# A nanobody against a UPF0033 domain

A cysteine, lying in a loop just ahead of a proline, was the landmark of this site on the UPF0033 domain-containing protein from Sutterellaceae. Beside it ran a helix bearing leucines and basic side chains, and a second helix completed the surface. All structures and outcomes described here were predicted by computation, and none was measured.

Target sequence: MLDLRGMACPLPVLRTKKALAKKAAGDVVEVLTDDPHAVPDIRLFCEQSGHILVAQEMQADGKTTKHVVKHRP

Starting nanobody: QVQLVESGGSLVQPGGSLRLSCAASGRTSSIEAIGWFRQAPGKEREFVAAIILDIGLTNYADSAKGRFTLSRDNTKNTVYLQMNSLKPDDTAVYYCAAFEDDEDDRYSYENAYWGQGTQVTVSS

Folding the sequences together gives this model.
Amino acid sequence: MLDLRGMACPLPVLRTKKALAKKAAGDVVEVLTDDPHAVPDIRLFCEQSGHILVAQEMQADGKTTKHVVKHRP
Amino acid sequence: QVQLVESGGSLVQPGGSLRLSCAASGRTSSIEAIGWFRQAPGKEREFVAAIILDIGLTNYADSAKGRFTLSRDNTKNTVYLQMNSLKPDDTAVYYCAAFEDDEDDRYSYENAYWGQGTQVTVSS
């Protein structure tokens, strides 16, 4: 679980990218963000990098989004 | 050490266009992303657009989408912000920032390199 709440663009993508670079194919990273712009940013990052965006789920507090990202094959 | 120099800021009328430049010099090989930010009088600095250099990914703030375009010239270590359909609300000092690859994963605005800023004024 990578907690990126309190971070604004472009930091969530940079930190997510770095975390995935330390993972192997098929590994999952879970990321928390509260910057609304991180949602489309992380989605675009996954599309361009080939990592699989498994889920983006708004959490019960109505502010935090949990991103579930699977490292590309 | 990385130095950033912004240029291209000017006075323009609403609906006009400007192209800002951010020229990077020094030890630029470690730069992972370059972003544009702006700060209007009495407001906090806000994100405008950024490019993640190794994958070419560009991200835009909602206020910039459809009007502003990032591009770069790899031969000059320069990133451009093309601003079209300018509105008075776009009036601000525009800063570029460089985010280095950090072995300790400490990406932050405090650890970024910032330029001096270039003034954009949109006024009728």

Numbering runs sequentially along each chain, without an antibody scheme. The nanobody's CDR2 reached toward target Asp41, Leu44 and Phe45, while CDR3 lay along target Leu11, Leu14, Arg15 and Lys18. Each variant was made from the best design so far, called the reference, and compared with it. All mutations were in the binder.

## The edges of the site

The Leu57Gln + Glu103Asp + Arg106Asp variant was set against the starting design, and its predicted binding was superior, making it the reference. In CDR2, Gln57 kept the leucine's packing on target Leu44 and Phe45, gave up Gln48, and added hydrogen bonds to the backbone of Asp41 and Phe45. In CDR3, Asp106 formed a salt bridge with target Arg15, where the arginine had made no steady contact. Position 103 stayed unengaged. Both new interactions were plausible gains, but their effects could not be separated.

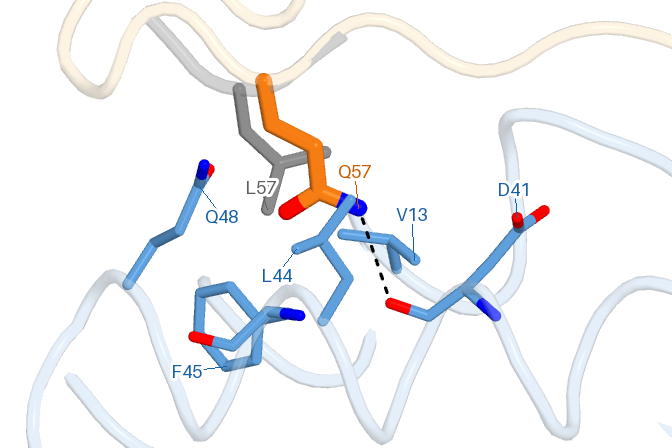
Leu57Gln near target Asp41, Leu44 and Phe45, with the old side chain gray, the new one orange and target residues blue. Here and below, any dashes link polar atoms that lie close in one sampled model; some don't hold up in repeat predictions, and the text doesn't count them.

With Glu32Gly, predicted binding came out about equal to the reference, which was kept. This CDR1 position lost its salt bridge to target Lys17, and glycine only grazed Leu14. Binder Asp106 meanwhile paired with target Lys18, so the lost bridge was probably either worth little or compensated.

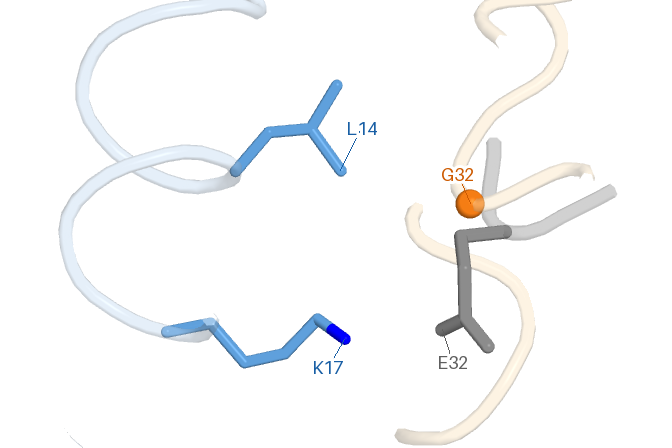
Glu32Gly beside target Leu14 and Lys17.

## CDR2 and the hydrophobic middle

Against the target, the Ile55Gln + Tyr107Met + Ser108Trp variant was predicted to perform far worse than the reference. It could not be docked with confidence. Ile55 in CDR2 had rested on target Phe45, and Tyr107 in CDR3 had covered Leu14, Arg15 and Lys18, while neighboring Ser108 had been peripheral. Lost packing or the tryptophan's bulk could have been responsible.

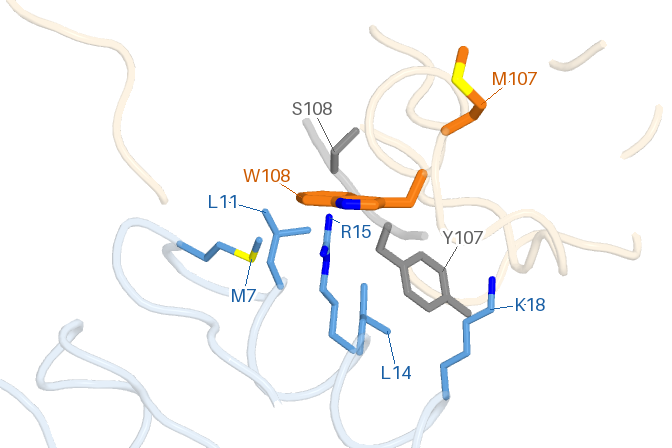
Tyr107Met + Ser108Trp, laid onto the earlier pose, near target Leu11, Leu14, Arg15 and Lys18.

When Gln57Tyr + Phe99Trp + Asp101Tyr was set against the reference, its predicted binding was indistinguishable, and it was not adopted. Tyr57 spread onto target Val13 and Gln48 but lost the hydrogen bond to the Phe45 backbone. In CDR3, Trp99 covered target Pro10, Leu11 and Leu14 as phenylalanine had, and Tyr101 replaced a salt bridge to Lys18 with packing. A tie like this could conceal opposing effects.

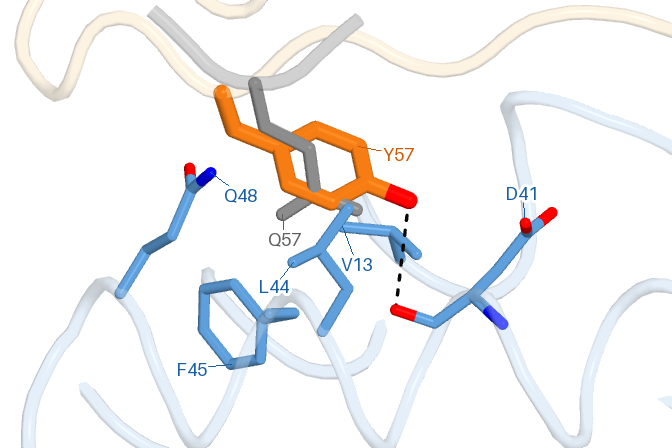
Gln57Tyr among target Val13, Asp41, Leu44, Phe45 and Gln48.

With Ile52Leu + Ile55Arg + Phe99Trp, modelled binding came out weaker than for the reference. In CDR2, residue 52 shifted from target Val13 and Lys17 to Leu14. Arg55 left target Phe45 for Ser49 and brought its positive charge close to Arg72. Since Trp99 again preserved the existing contacts, the CDR2 mutations were the likelier cause.

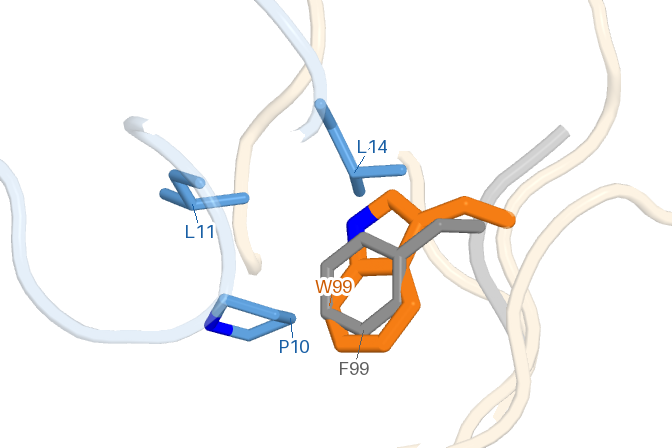
Phe99Trp against target Pro10, Leu11 and Leu14.

The Gly56Leu + Gln57Val + Tyr109Ile variant was predicted to perform far worse than the reference. Gly56 had brushed target Gln48, and leucine found no lasting partner. Val57 packed on target Leu44 and Gln48 but lacked a side chain capable of hydrogen bonding. In CDR3, Ile109 lost the tyrosine's hydrogen bond to the target Cys9 backbone and its packing on Leu11. Any of these changes might have contributed.

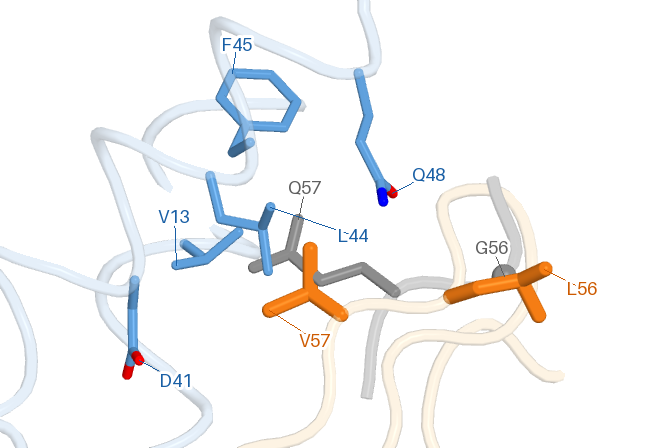
Gly56Leu + Gln57Val near target Asp41, Leu44, Phe45 and Gln48.

Set against the reference, Ile52Pro proved far inferior in predicted binding. Proline still touched target Val13 but no longer Lys17. Binder Phe47 and Ala50 came off target Pro10, and Gln57 lost its hydrogen bond to Asp41, although other contacts formed. Proline restricts the backbone and has no amide hydrogen, so it may have distorted CDR2.

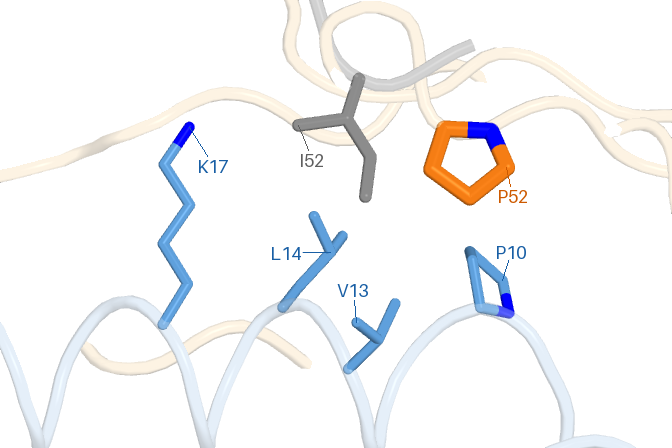
Ile52Pro near target Pro10, Val13, Leu14 and Lys17.

With Asn59Asp + Phe99Ser + Tyr107Arg, predicted binding came out much weaker than for the reference. No reliable complex emerged. Asn59 in CDR2 had lain against target Asp41, where another carboxylate would likely be repelled. Serine removed the ring covering target Pro10, Leu11 and Leu14, and arginine put a positive charge where tyrosine had met Arg15 and Lys18.

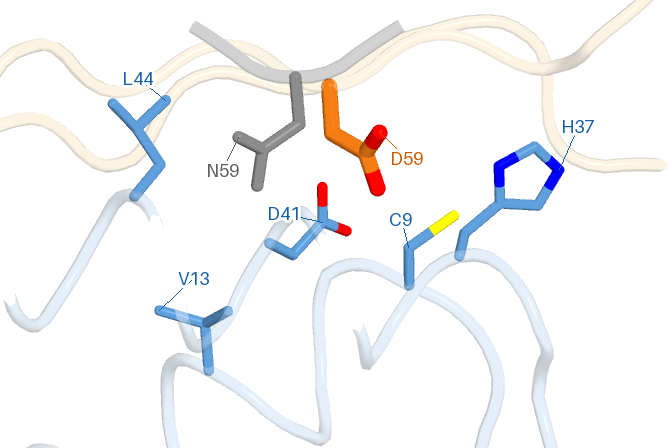
Asn59Asp near target Cys9, His37 and Asp41.

## CDR3 along the basic helix

Against the target, Tyr107His + Ser108Gly + Tyr109Arg was predicted to fare far worse than the reference. All the new residues merely skimmed target Arg15, with Gly108 also near Met7. The tyrosines' packing along the helix and the hydrogen bond to target Cys9 were gone, suggesting that this stretch of CDR3 had lost its hold.

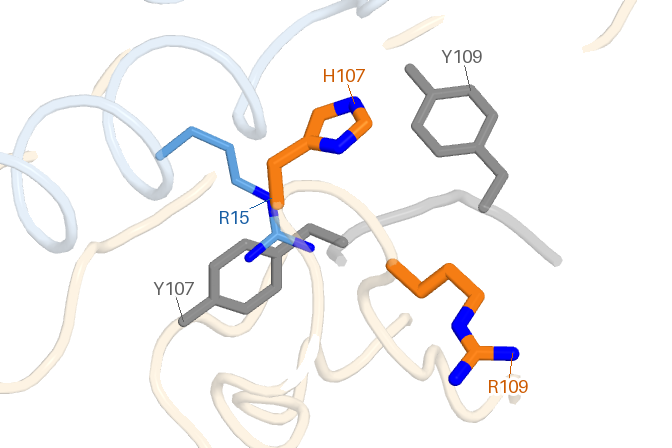
Tyr107His + Tyr109Arg near target Arg15, with the old binder laid onto the new pose.

Asp101Tyr alone was set against the reference, and its computed binding was superior, so it became the new reference. The salt bridge to target Lys18 gave way to packing on the same residue. Lysine has a long hydrocarbon stem, and covering it may have been worth more than an exposed ion pair. In hindsight, Gln57Tyr, Phe99Trp or both had probably offset this gain in the earlier tie.

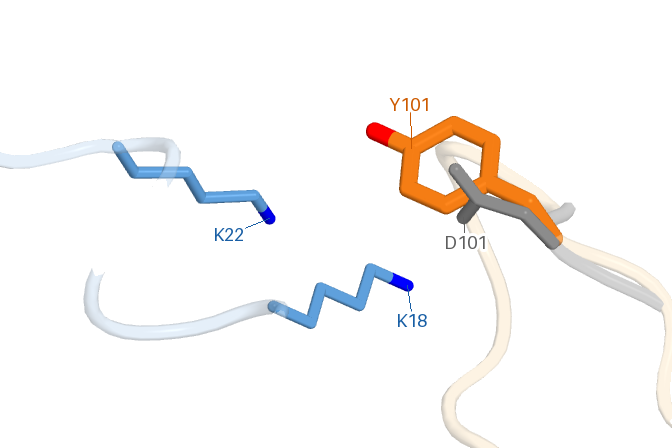
Asp101Tyr beside target Lys18 and Lys22.

With Tyr107Glu, predicted binding came out far weaker than for the reference. Although glutamate might have seemed suited to target Arg15 and Lys18, it made no stable contact. The tyrosine's packing on those residues and Leu14 disappeared, as did its backbone hydrogen bond to Arg15 and binder Tyr109's bond to Cys9. Opposite charge apparently could not replace the ring's broad surface.

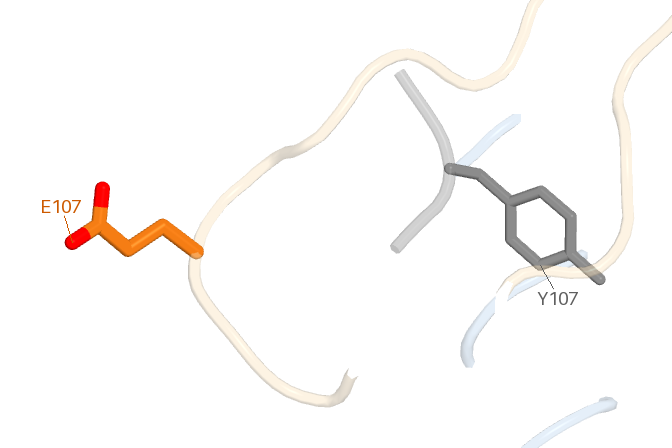
Tyr107Glu, with the old binder laid onto the new pose.

The Tyr109His variant was predicted to perform worse than the reference. Histidine made a backbone hydrogen bond with target Arg15 but abandoned Cys9 and Leu11, and binder Tyr107 slipped off Leu14. The shorter ring probably could not span the distance to the cysteine loop.

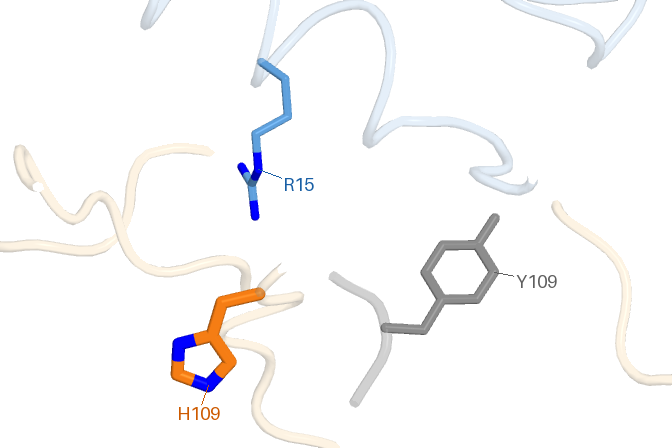
Tyr109His near target Arg15, with the old binder laid onto the new pose.

Set against the reference, Tyr109Asp was far inferior in modelled binding. Aspartate also lost target Cys9 and Leu11, and it gained no steady contact in return. Binder Tyr107 again left target Leu14, and Asp106 stopped packing on Arg15. Tyr109 thus appeared to steady its neighbors as well as bind directly.

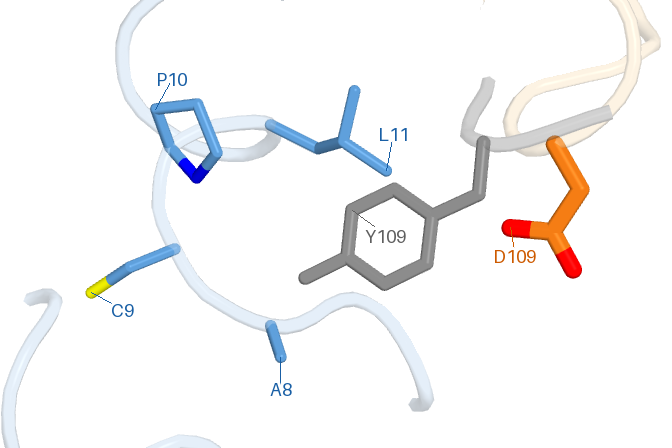
Tyr109Asp near target Ala8, Cys9, Pro10 and Leu11.

With Asp105Thr, predicted binding came out level with the reference, which stayed in place. Both residues made a backbone hydrogen bond with target Lys18, so the acidic side chain seemed dispensable at this CDR3 position.

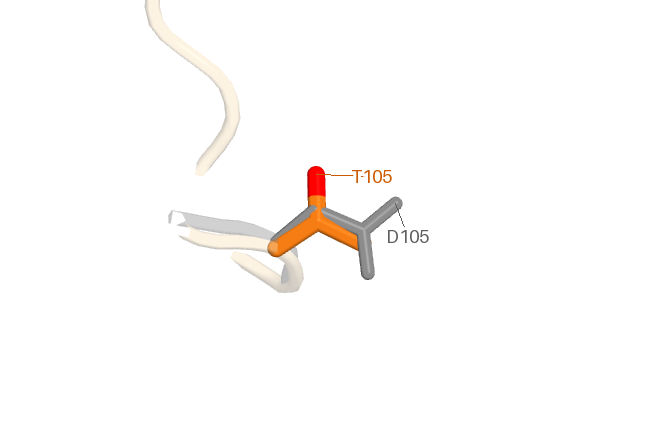
Asp105Thr in close-up.

Against the target, Phe99Thr was predicted to perform far worse than the reference. The variant had no dependable binding pose. Phenylalanine had covered target Pro10, Leu11 and Leu14, and threonine was presumably too small and polar to do so. This agreed with the other variants here, in which tryptophan had kept those contacts and serine had accompanied loss of the pose.

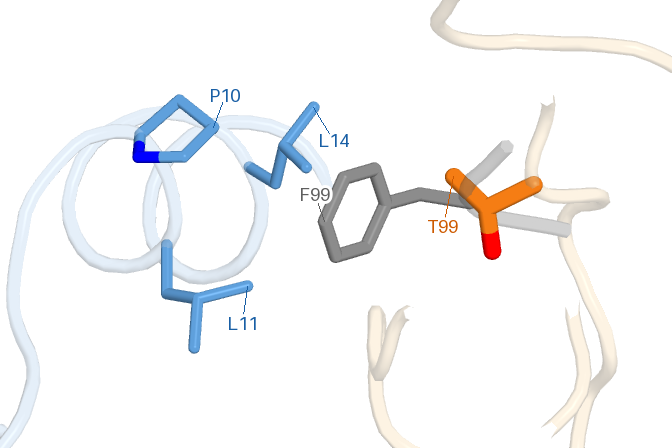
Phe99Thr beside target Pro10, Leu11 and Leu14.

## The lysines and the CDR2 tip

The Asp54Val variant was set against the reference, and its predicted binding was superior, so it took over that role. This CDR2 residue exchanged a salt bridge with target Lys17 for packing on it, echoing Asp101Tyr. Nearby, binder Ile52 gained target Cys9 and Pro10, and Ala33 moved onto Pro10 as Phe47 and Ala50 left it. The benefit may have come from covering the lysine, from this repacking, or from both.

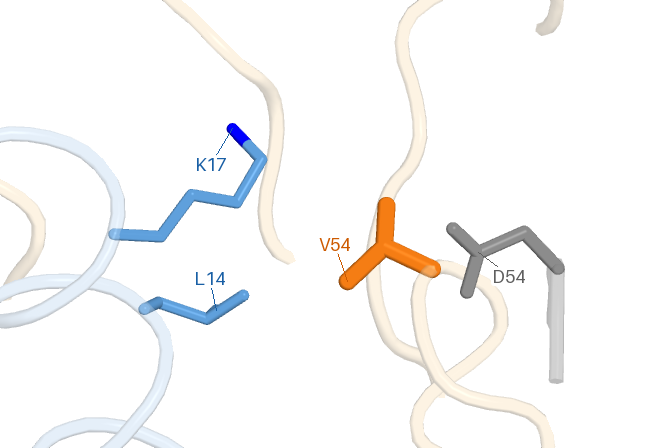
Asp54Val near target Leu14 and Lys17, with the old binder laid onto the new pose.

With Asp103Tyr, computed binding came out about equal to the reference, and the mutation was not retained. A backbone hydrogen bond with target Lys18 persisted, and the ring added no packing. Proximity to a lysine was evidently not enough to make an aromatic residue useful in CDR3.

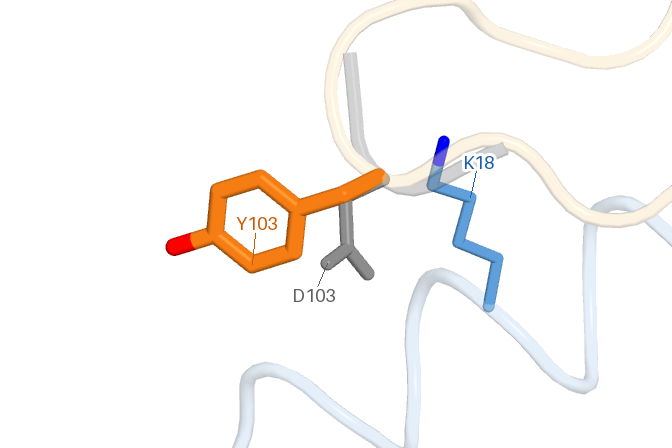
Asp103Tyr beside target Lys18.

The Ile55Val variant was predicted to perform far worse than the reference. Ile55 had by then packed on target Asp41, Leu44 and Phe45 and made a backbone hydrogen bond with Gln48. Valine, only one carbon smaller, just grazed Gln48, and binder Ile52 came off target Cys9 and Pro10. Gln57 regained hydrogen bonds to the target backbone without rescuing the variant, which pointed to a need for closely fitted packing.

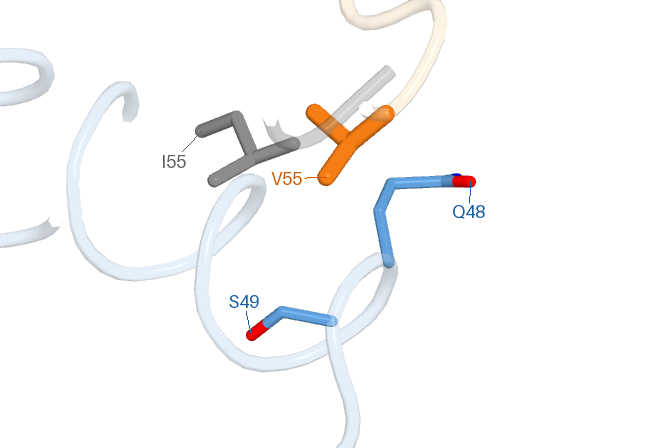
Ile55Val near target Gln48 and Ser49, with the old binder laid onto the new pose.

## The interface as a whole

The best design carried Asp54Val + Leu57Gln + Asp101Tyr + Glu103Asp + Arg106Asp. It was predicted to bind far better than the starting nanobody, with a confidently modelled interface. In that model, Gln57 only packed on target Leu44 and Tyr101 had no steady contact, so the final contacts did not fully explain the earlier gains.

Final sequence: QVQLVESGGSLVQPGGSLRLSCAASGRTSSIEAIGWFRQAPGKEREFVAAIILVIGQTNYADSAKGRFTLSRDNTKNTVYLQMNSLKPDDTAVYYCAAFEYDDDDDYSYENAYWGQGTQVTVSS

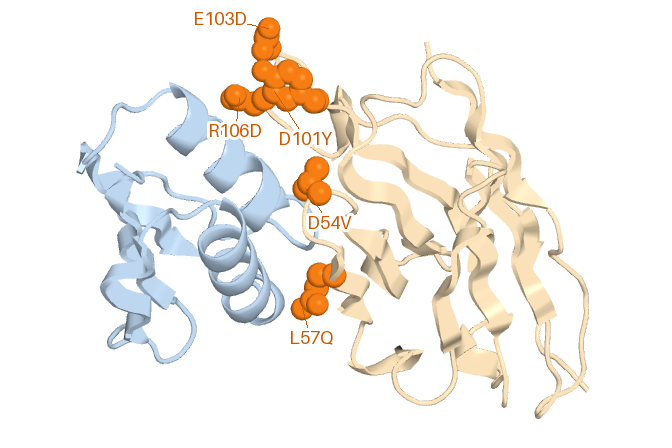
The final complex, with the target pale blue, the binder pale orange and the side chains that differ from the start as orange spheres.

The predictions favored a binder built around aromatic and branched hydrophobic side chains. In CDR3, that meant a large ring at 99 over target Pro10, Leu11 and Leu14, tyrosine at 107 along Leu14, Arg15 and Lys18, and tyrosine at 109 reaching the Cys9 backbone. In CDR2, it meant isoleucine at 52 against target Cys9, Pro10 and Val13, and at 55 against Leu44 and Phe45.

Around this core, the predictions preferred Val54 and Tyr101 to aspartates paired with the target's lysines. Gln57 and Asp106 were supported only as part of a combination, while positions 32, 103 and 105 tolerated the substitutions tried. The clearest things to avoid were proline at 52, a shortened side chain at 55, a small polar residue at 99, and acids in place of the tyrosines at 107 and 109.